The target was a baseplate assembly protein from Campylobacterales.

Target sequence, possibly a single domain of the protein: MKTYQASLEESLKRILETPLGSRVMLPEFGSKLYLLIDRKLDESFKLDFYRYVAEAVEKWEKRIKIERVVLEEVLDSKISYTLYFTNNSSFNGVLNV

Starting nanobody, numbered sequentially along the chain: DVQLVESGGGLVNPGGSLRLSCAASGRTSSDFTMGWFRQAPGKEREFVVAIYRNIEFPDAVSLEGRFTISRDNAKNTVYLQINSLRPEDTAVYYCASPSSGGGDDGVGLSSMGYWGQGTLVTVSS

In silico complex, binder last:
């Protein structure tokens, strides 16, 4: 029975959706994904997206290791993406940009 | 500075395979990003796949399972294995890496600052 740990999905959402510096008590927590707001959707955008996701998750979520990051779709100011982990599990996410 | 040299291009029949290499030299971090791009005649350059540490970043084209990226850290080399080649894969293939300042500056922006000269892949029709 789970007692005091956030689910993996809750943890991943918090990590990716929290802008760096936005938590007063822990300003290092979160991701750089907020820097993609209003950026042109080009190859540099995609590579930054991939790297920002990987860096943040590897730093803050130690229960899993990412094997692959896939950008599924960018539509209507939303980024749909999938993380694949080395244990053959996955996480589907959506970010508002 | 970092120098990137692609090799392994050539003329192949449809259904064939090629392995492209991208050797990096000069000052590089042990933890560098490498990406593969291609440009077909008359088209814009498009992203194919990248690798960061041991994490693969495929694009839609690479999701068909025909493009596989790998790295050999001892040789400071990244590979692109292309299988089941089709005429539409004909392009100049480039490897690229962000500049040393990309992605870690305070604004989090990055760009591909280092590019190879490209290697031509031609798939006969």
């Amino acid at each position: 029975m789970k007692t005091y740990q956030a689910s993996l999905e809750e943890s991943l959402k918090r990590i990716l959706e929290t802008p760096l510096g936005s938590r007063v008590m822990l300003p290092e927590f979160g991701s750089k994904l907020y820097l993609l707001i209003d950026r042109k959707l080009d190859e540099s955008f995609k590579l930054d997206f991939y790297r920002y996701v990987a860096e943040a998750v590897e730093k803050w979520e130690k229960r899993i290791k990412i094997e692959r990051v896939v950008l599924e779709e960018v539509l209507d100011s939303k980024i749909s993406y999938t993380l694949y982990f080395t244990n053959n599990s996955s996480f589907n996410g959506v970010l508002n940009v | 500075d970092v120098q990137l040299v692609e090799s392994g291009g050539g003329l192949v029949n449809p259904g064939g395979s090629l392995r492209l290499s991208c050797a990096a030299s000069g000052r590089t971090s042990s933890d560098f990003t490498m990406g593969w791009f291609r440009q077909a005649p008359g088209k814009e350059r498009e992203f194919v796949v990248a690798i960061y540490r041991n994490i693969e970043f495929p694009d839609a084209v690479s999701l068909e399972g025909r493009f596989t990226i790998s790295r050999d850290n001892a040789k400071n080399t990244v590979y692109l294995q292309i299988n089941s080649l089709r005429p539409e894969d004909t392009a100049v293939y480039y490897c690229a890496s962000p500049s040393s300042g990309g992605g870690d500056d305070g604004v989090g922006l990055s760009s591909m600052g280092y590019w190879g000269q490209g290697t031509l892949v031609t798939v006969s029709s």

All structures and mutational effects described here were inferred from computational predictions, and none was measured.

## Step 1: D59T, G103E, G108D and L109F

The D59T, G103E, G108D and L109F mutant looked, in the prediction, much like the starting design, which remained the baseline. In the binder's CDR2, T59 gave up a salt bridge to target K46. In CDR3, F109 gained packing against target L47, D108 grazed target S44, and E103 made no lasting contact. These changes may have offset one another or mattered little individually.

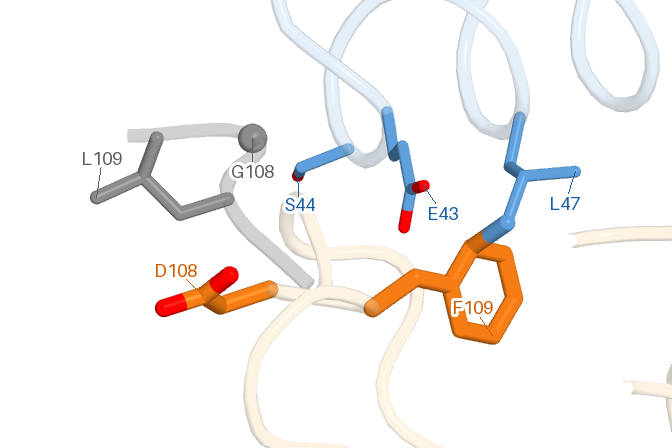
L109F and G108D near target E43, S44 and L47, with the old binder laid onto the new pose and old side chains in gray, new ones in orange and target residues in blue. These views use one predicted model apiece and draw its polar contacts as dashes; the text counts only contacts that most of the models share.

## Step 2: F57L

Bearing the F57L mutation, the binder was predicted to bind far less strongly. F57, in CDR2, had rested against Y50 on the target's helix and V69 on its strand, whereas the mutant could not be placed reliably. Leucine is hydrophobic but smaller, and probably failed to fill the space between them.

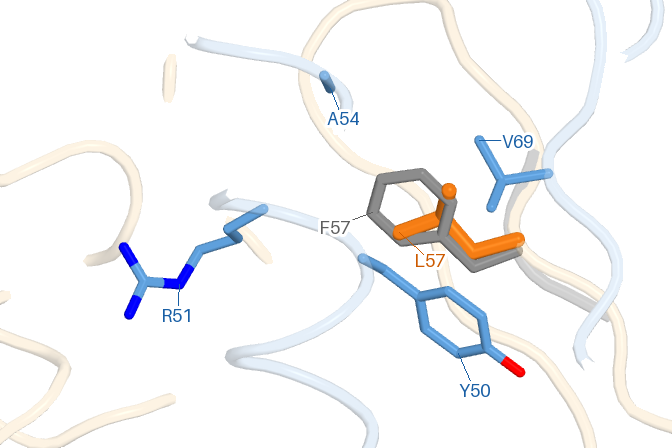
F57L with target Y50, R51, A54 and V69.

## Step 3: I55T, D59N, D104E and S111P

The predicted affinity conferred by I55T, D59N, D104E and S111P fell far below the baseline, and the binding mode became uncertain. Binder I55 had lain against target A54, E58, I66 and R68, while D59 and D104 had paired with target K46 and K32, and S111 had brushed target S44. A polar threonine may have suited the I55 site poorly, but no single mutation could be blamed.

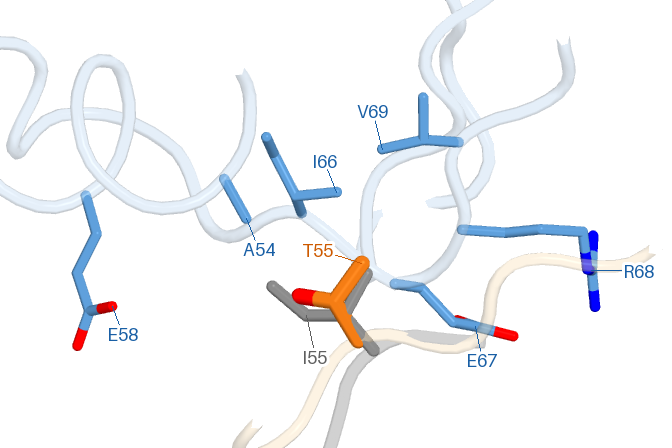
I55T with target A54, E58, I66, R68 and their neighbours.

## Step 4: Y52W

The Y52W mutant emerged as a large predicted improvement and became the baseline. In CDR2, tryptophan kept the tyrosine's packing on target R51, A54 and E55 but lost its hydrogen bond to E55. Binder T33 gained a hydrogen bond to target R51, and binder F57 now reached target A54. The broader ring presumably covered the helix better, outweighing the lost bond.

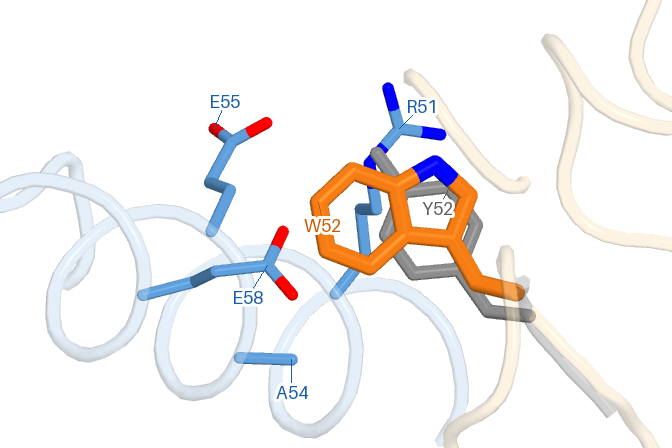
Y52W with target R51, A54, E55 and E58.

## Step 5: F57M

With F57M, the binder was expected to bind less strongly. The phenylalanine had touched target Y50, R51, A54 and V69, of which methionine retained only Y50. In this loop, a slender, flexible side chain apparently could not stand in for the ring.

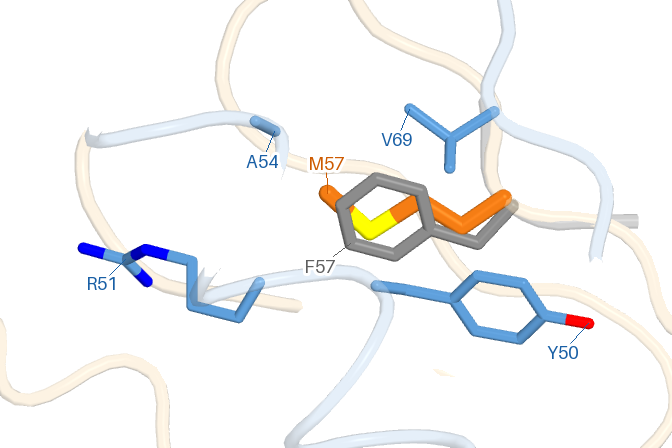
F57M with target Y50, R51, A54 and V69.

## Step 6: F57I

The computed affinity of the F57I mutant trailed the baseline by a wide margin. No dependable arrangement replaced the ring's contacts with target Y50, R51, A54 and V69. Isoleucine is short and branches close to the backbone, and its result, like that of leucine, suggested that hydrophobicity alone was insufficient here.

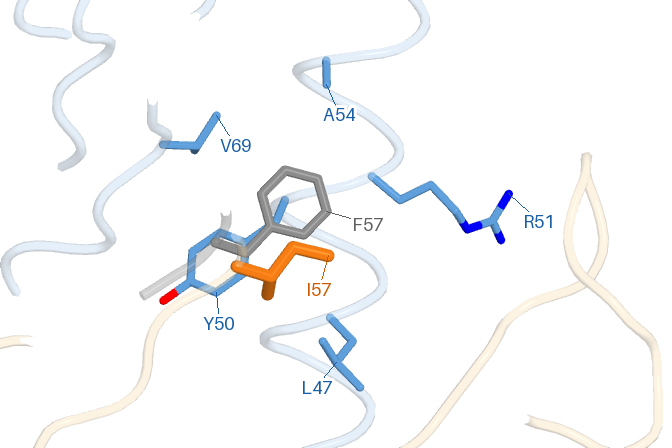
F57I with target L47, Y50, R51, A54 and V69.

## Step 7: R53K

The R53K mutant appeared neutral in the prediction and was not retained. The CDR2 arginine had formed a salt bridge with target E58, whereas lysine held no stable contact. That particular pairing therefore seemed dispensable, at least while a long, positively charged side chain remained.

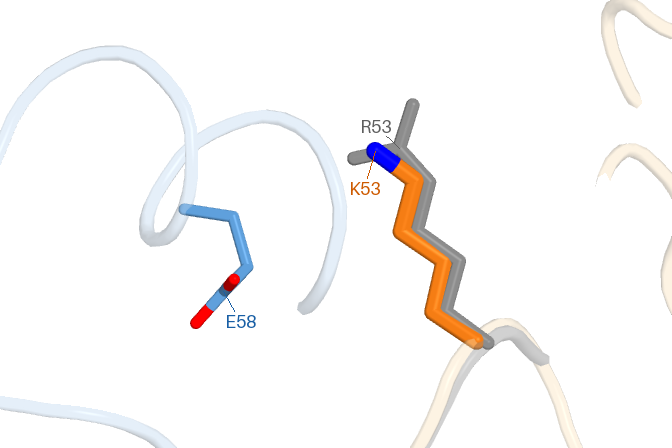
R53K with target E58.

## Step 8: E56Q

Carrying E56Q, the binder was predicted to bind more strongly, and this design became the baseline. Both residues at this CDR2 position made backbone hydrogen bonds with target E67 and V69 and lay against target R68, so the contacts did not explain the gain. Removing a negative charge near target E67 may have helped.

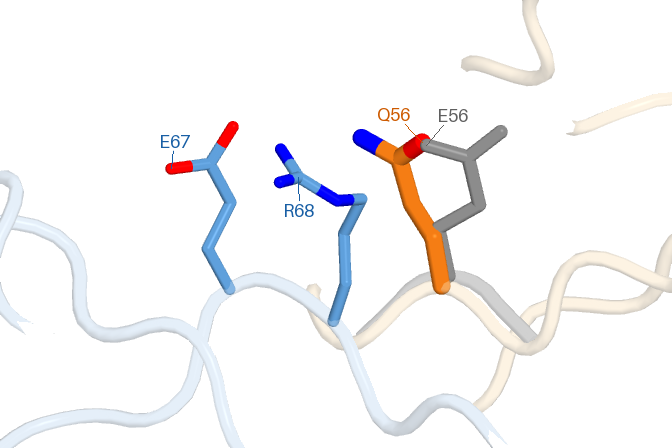
E56Q with target E67 and R68.

## Step 9: F57M

The affinity predicted for F57M, now alongside Q56, lay far below the baseline. The ring's packing on target Y50, R51, A54 and V69 gave way to a complex that could not be modelled with confidence. The penalty exceeded that in step 5, hinting that the cost depended on neighbouring residues.

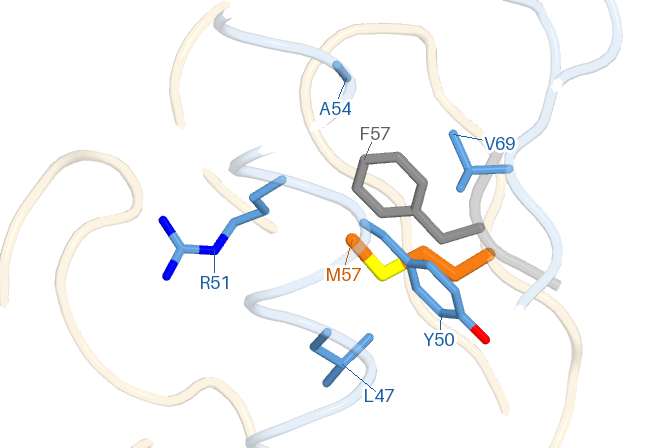
F57M with target L47, Y50, R51, A54 and V69.

## Step 10: R53G

The R53G mutant was a predicted setback. Glycine lost the salt bridge to target E58, but lysine had done so without penalty. The difference more likely arose from losing positive charge near the acidic helix, or from loosening CDR2.

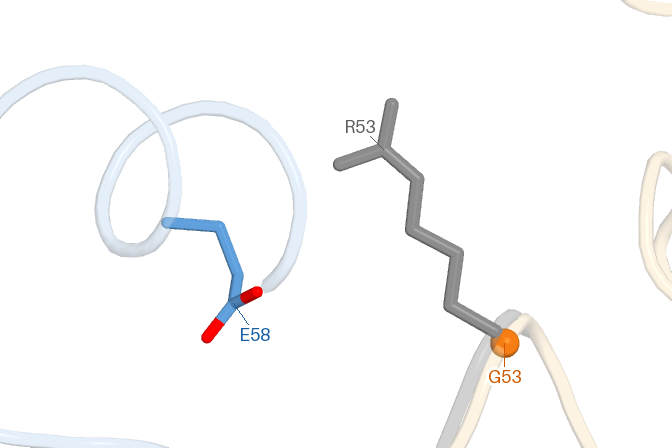
R53G with target E58.

## Step 11: I55Y

With I55Y in place, the binder was expected to bind much more weakly, and its position on the target was unresolved. The isoleucine had nestled among target A54, I66 and R68, where helix and strand lie side by side. Tyrosine was probably too bulky for this site.

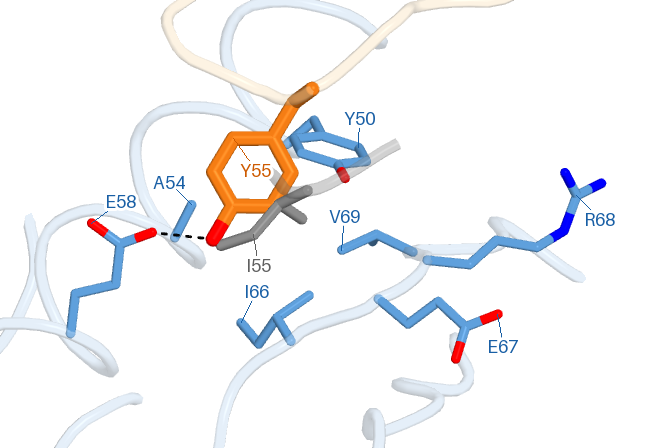
I55Y with target A54, I66, R68 and surrounding residues.

## Step 12: D31E, W52Y, F57Y and G108N

The modelled affinity conferred by D31E, W52Y, F57Y and G108N fell well short of the baseline, with no trustworthy complex. Binder D31, in CDR1, had only skimmed target R51, and G108 had made no persistent contact. W52 and F57, however, had both packed on the target helix. Reversing step 4 probably contributed, while the effect of the added hydroxyl at position 57 could not be separated.

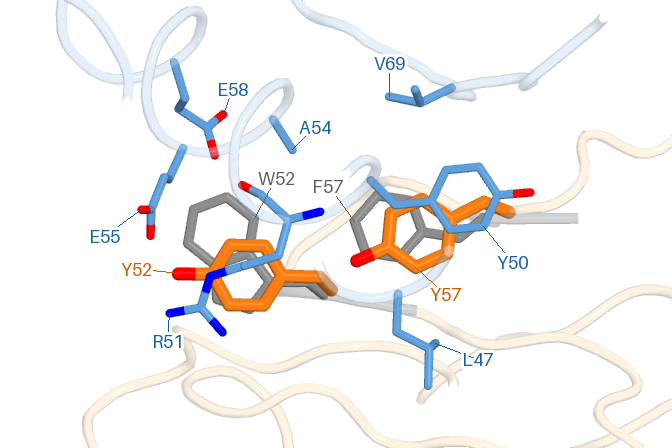
W52Y and F57Y near target Y50, R51, A54, E55 and V69, with the variant laid onto the earlier design's pose.

## Step 13: F32Y, W52Y, Q56E and G108R

The F32Y, W52Y, Q56E and G108R mutant looked far poorer in the prediction. Binder Y52 kept only target E55 from the tryptophan's contacts, binder T33 lost its bond to target R51, and framework F47 parted from target E43. Binder E56 preserved the strand pairing, Y32 lost a faint contact with target R51, and R108 merely grazed target R39. Undoing both earlier gains was the likeliest cause.

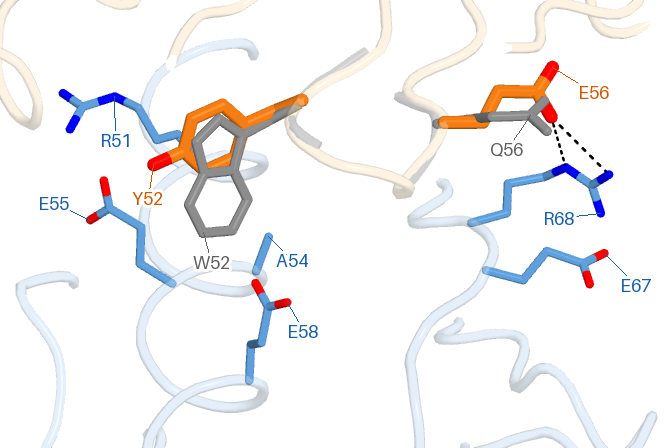
W52Y and Q56E with target R51, A54, E55, E58, E67 and R68.

## Step 14: F57M, P58G, L109Y and S110G

Bearing F57M, P58G, L109Y and S110G, the binder was predicted to bind more strongly and became the baseline. M57 again touched only target Y50. Binder P58 had packed on target R68 and V70, whereas G58 formed backbone hydrogen bonds with target V69 and L71. Binder A60 extended this pairing at target L71 and packed on E72, while binder D59 exchanged its salt bridge to target K46 for a backbone-mediated bond to target Y50.

In CDR3, Y109 kept the leucine's contact with target R51 and added packing on target Y52 and a backbone-mediated bond to target D48. G110 retained the serine's bond to that aspartate. Since F57M alone had been unfavourable, the accompanying mutations presumably compensated for it or changed what the position required.

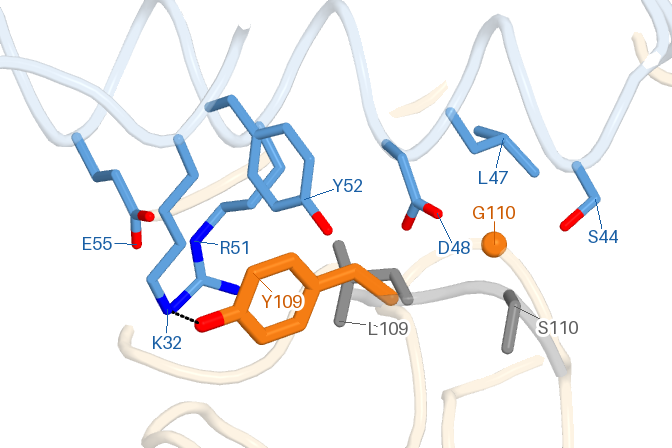
L109Y and S110G with target D48, R51, Y52 and nearby residues.

## Step 15: W52F, D59M, Y109F and S111T

The predicted affinity conferred by W52F, D59M, Y109F and S111T was far below the baseline, and the binder shifted on the target. F52 no longer reached target E58, F109 left target D48, R51 and Y52 and only brushed E43, and M59 and T111 had no lasting contacts. Bonds from binder G58 and A60 to target L71, and from binder T33 to target R51, also disappeared. Both helix and strand contacts had thus eroded, although the responsible mutation was not isolated.

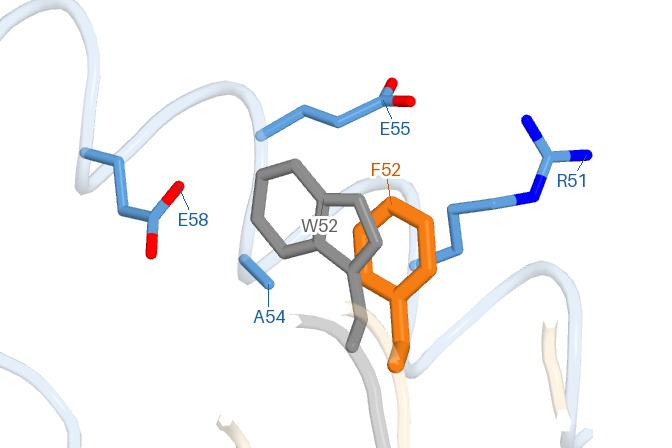
W52F with target R51, A54, E55 and E58.

## Step 16: G58P

The G58P mutant represented a large predicted loss. Proline regained contact with target Y50 and R68 but forfeited the backbone bonds to target V69 and L71. Binder T33, F47 and D59 also lost hydrogen bonds. Proline has no amide hydrogen and restricts the backbone, so it probably prevented the extended pairing. This single reversion showed the importance of G58 in the new context.

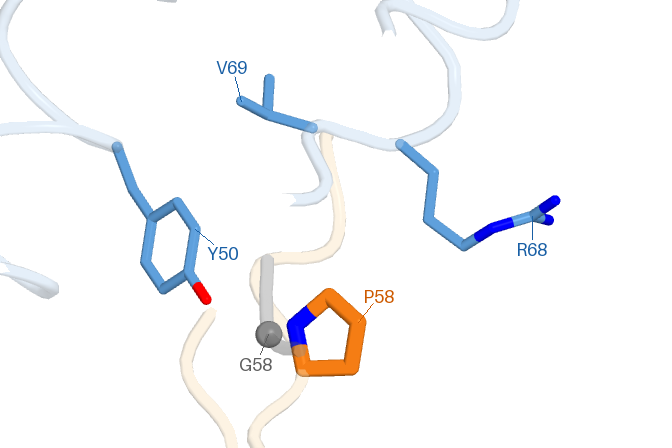
G58P with target Y50, R68 and V69.

## Step 17: R53K

With R53K, the binder was expected to bind with essentially unchanged strength, and the baseline stood. The salt bridge to target E58 dwindled to a slight touch, while framework R45 gained one with target E43. As in step 7, lysine seemed an adequate substitute.

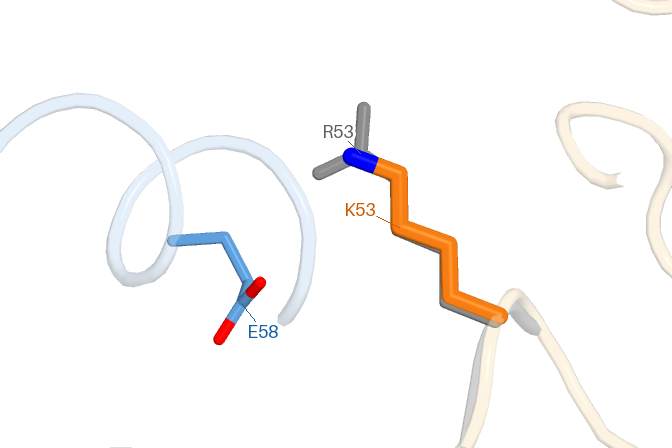
R53K with target E58.

## Step 18: A50W, W52D, D59W and G103E

The computed affinity conferred by A50W, W52D, D59W and G103E lagged far behind the baseline, and no credible complex emerged. Binder A50 and G103 had lightly touched target L47 and K32, and D59 had bonded to target Y50. W52D put a small acid in place of the ring beside target E55 and E58, and the new tryptophans may have crowded the interface. Their separate effects remained unknown.

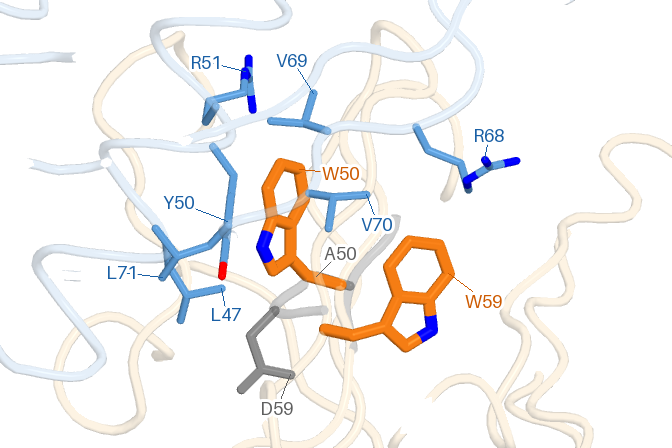
D59W and A50W near target L47, Y50, V69 and L71, with the variant laid onto the earlier design's pose.

## What the predictions favoured

The best design came from step 14 and carried Y52W, E56Q, F57M, P58G, L109Y and S110G. It was predicted to bind far better than the starting nanobody, through a confidently modelled interface.

Final sequence: DVQLVESGGGLVNPGGSLRLSCAASGRTSSDFTMGWFRQAPGKEREFVVAIWRNIQMGDAVSLEGRFTISRDNAKNTVYLQINSLRPEDTAVYYCASPSSGGGDDGVGYGSMGYWGQGTLVTVSS

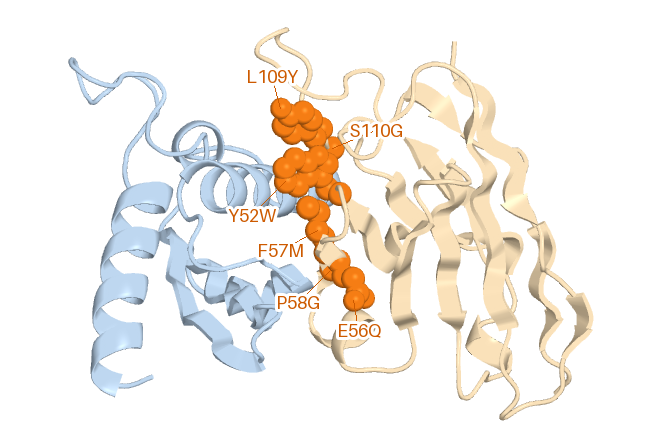
The final complex, with the target in pale blue, the binder in pale orange and the side chains that differ from the start as orange spheres.

The predictions favoured a binder that covered the target's helix while pairing with its adjacent strand. On the helix, tryptophan was preferred at binder position 52, over target R51, A54, E55 and E58. Binder F47 and M112 covered target L47, and Y109 lay against target R51 and Y52, although its contribution was never isolated. Position 53 accepted arginine or lysine, and position 55 was best left as a compact, hydrophobic isoleucine.

Along the strand, the backbone of binder positions 56, 58 and 60 bonded to target E67, V69 and L71. Neutral glutamine was favoured over glutamate at 56, and glycine over proline at 58 in the final context. Position 57 preferred phenylalanine while P58 was present, and methionine was accommodated only together with G58 and the CDR3 mutations.

The predictions argued against a smaller residue at 52, glycine at 53, tyrosine at 55, leucine or isoleucine at 57 in the original loop, and proline at 58 once the longer strand pairing had formed.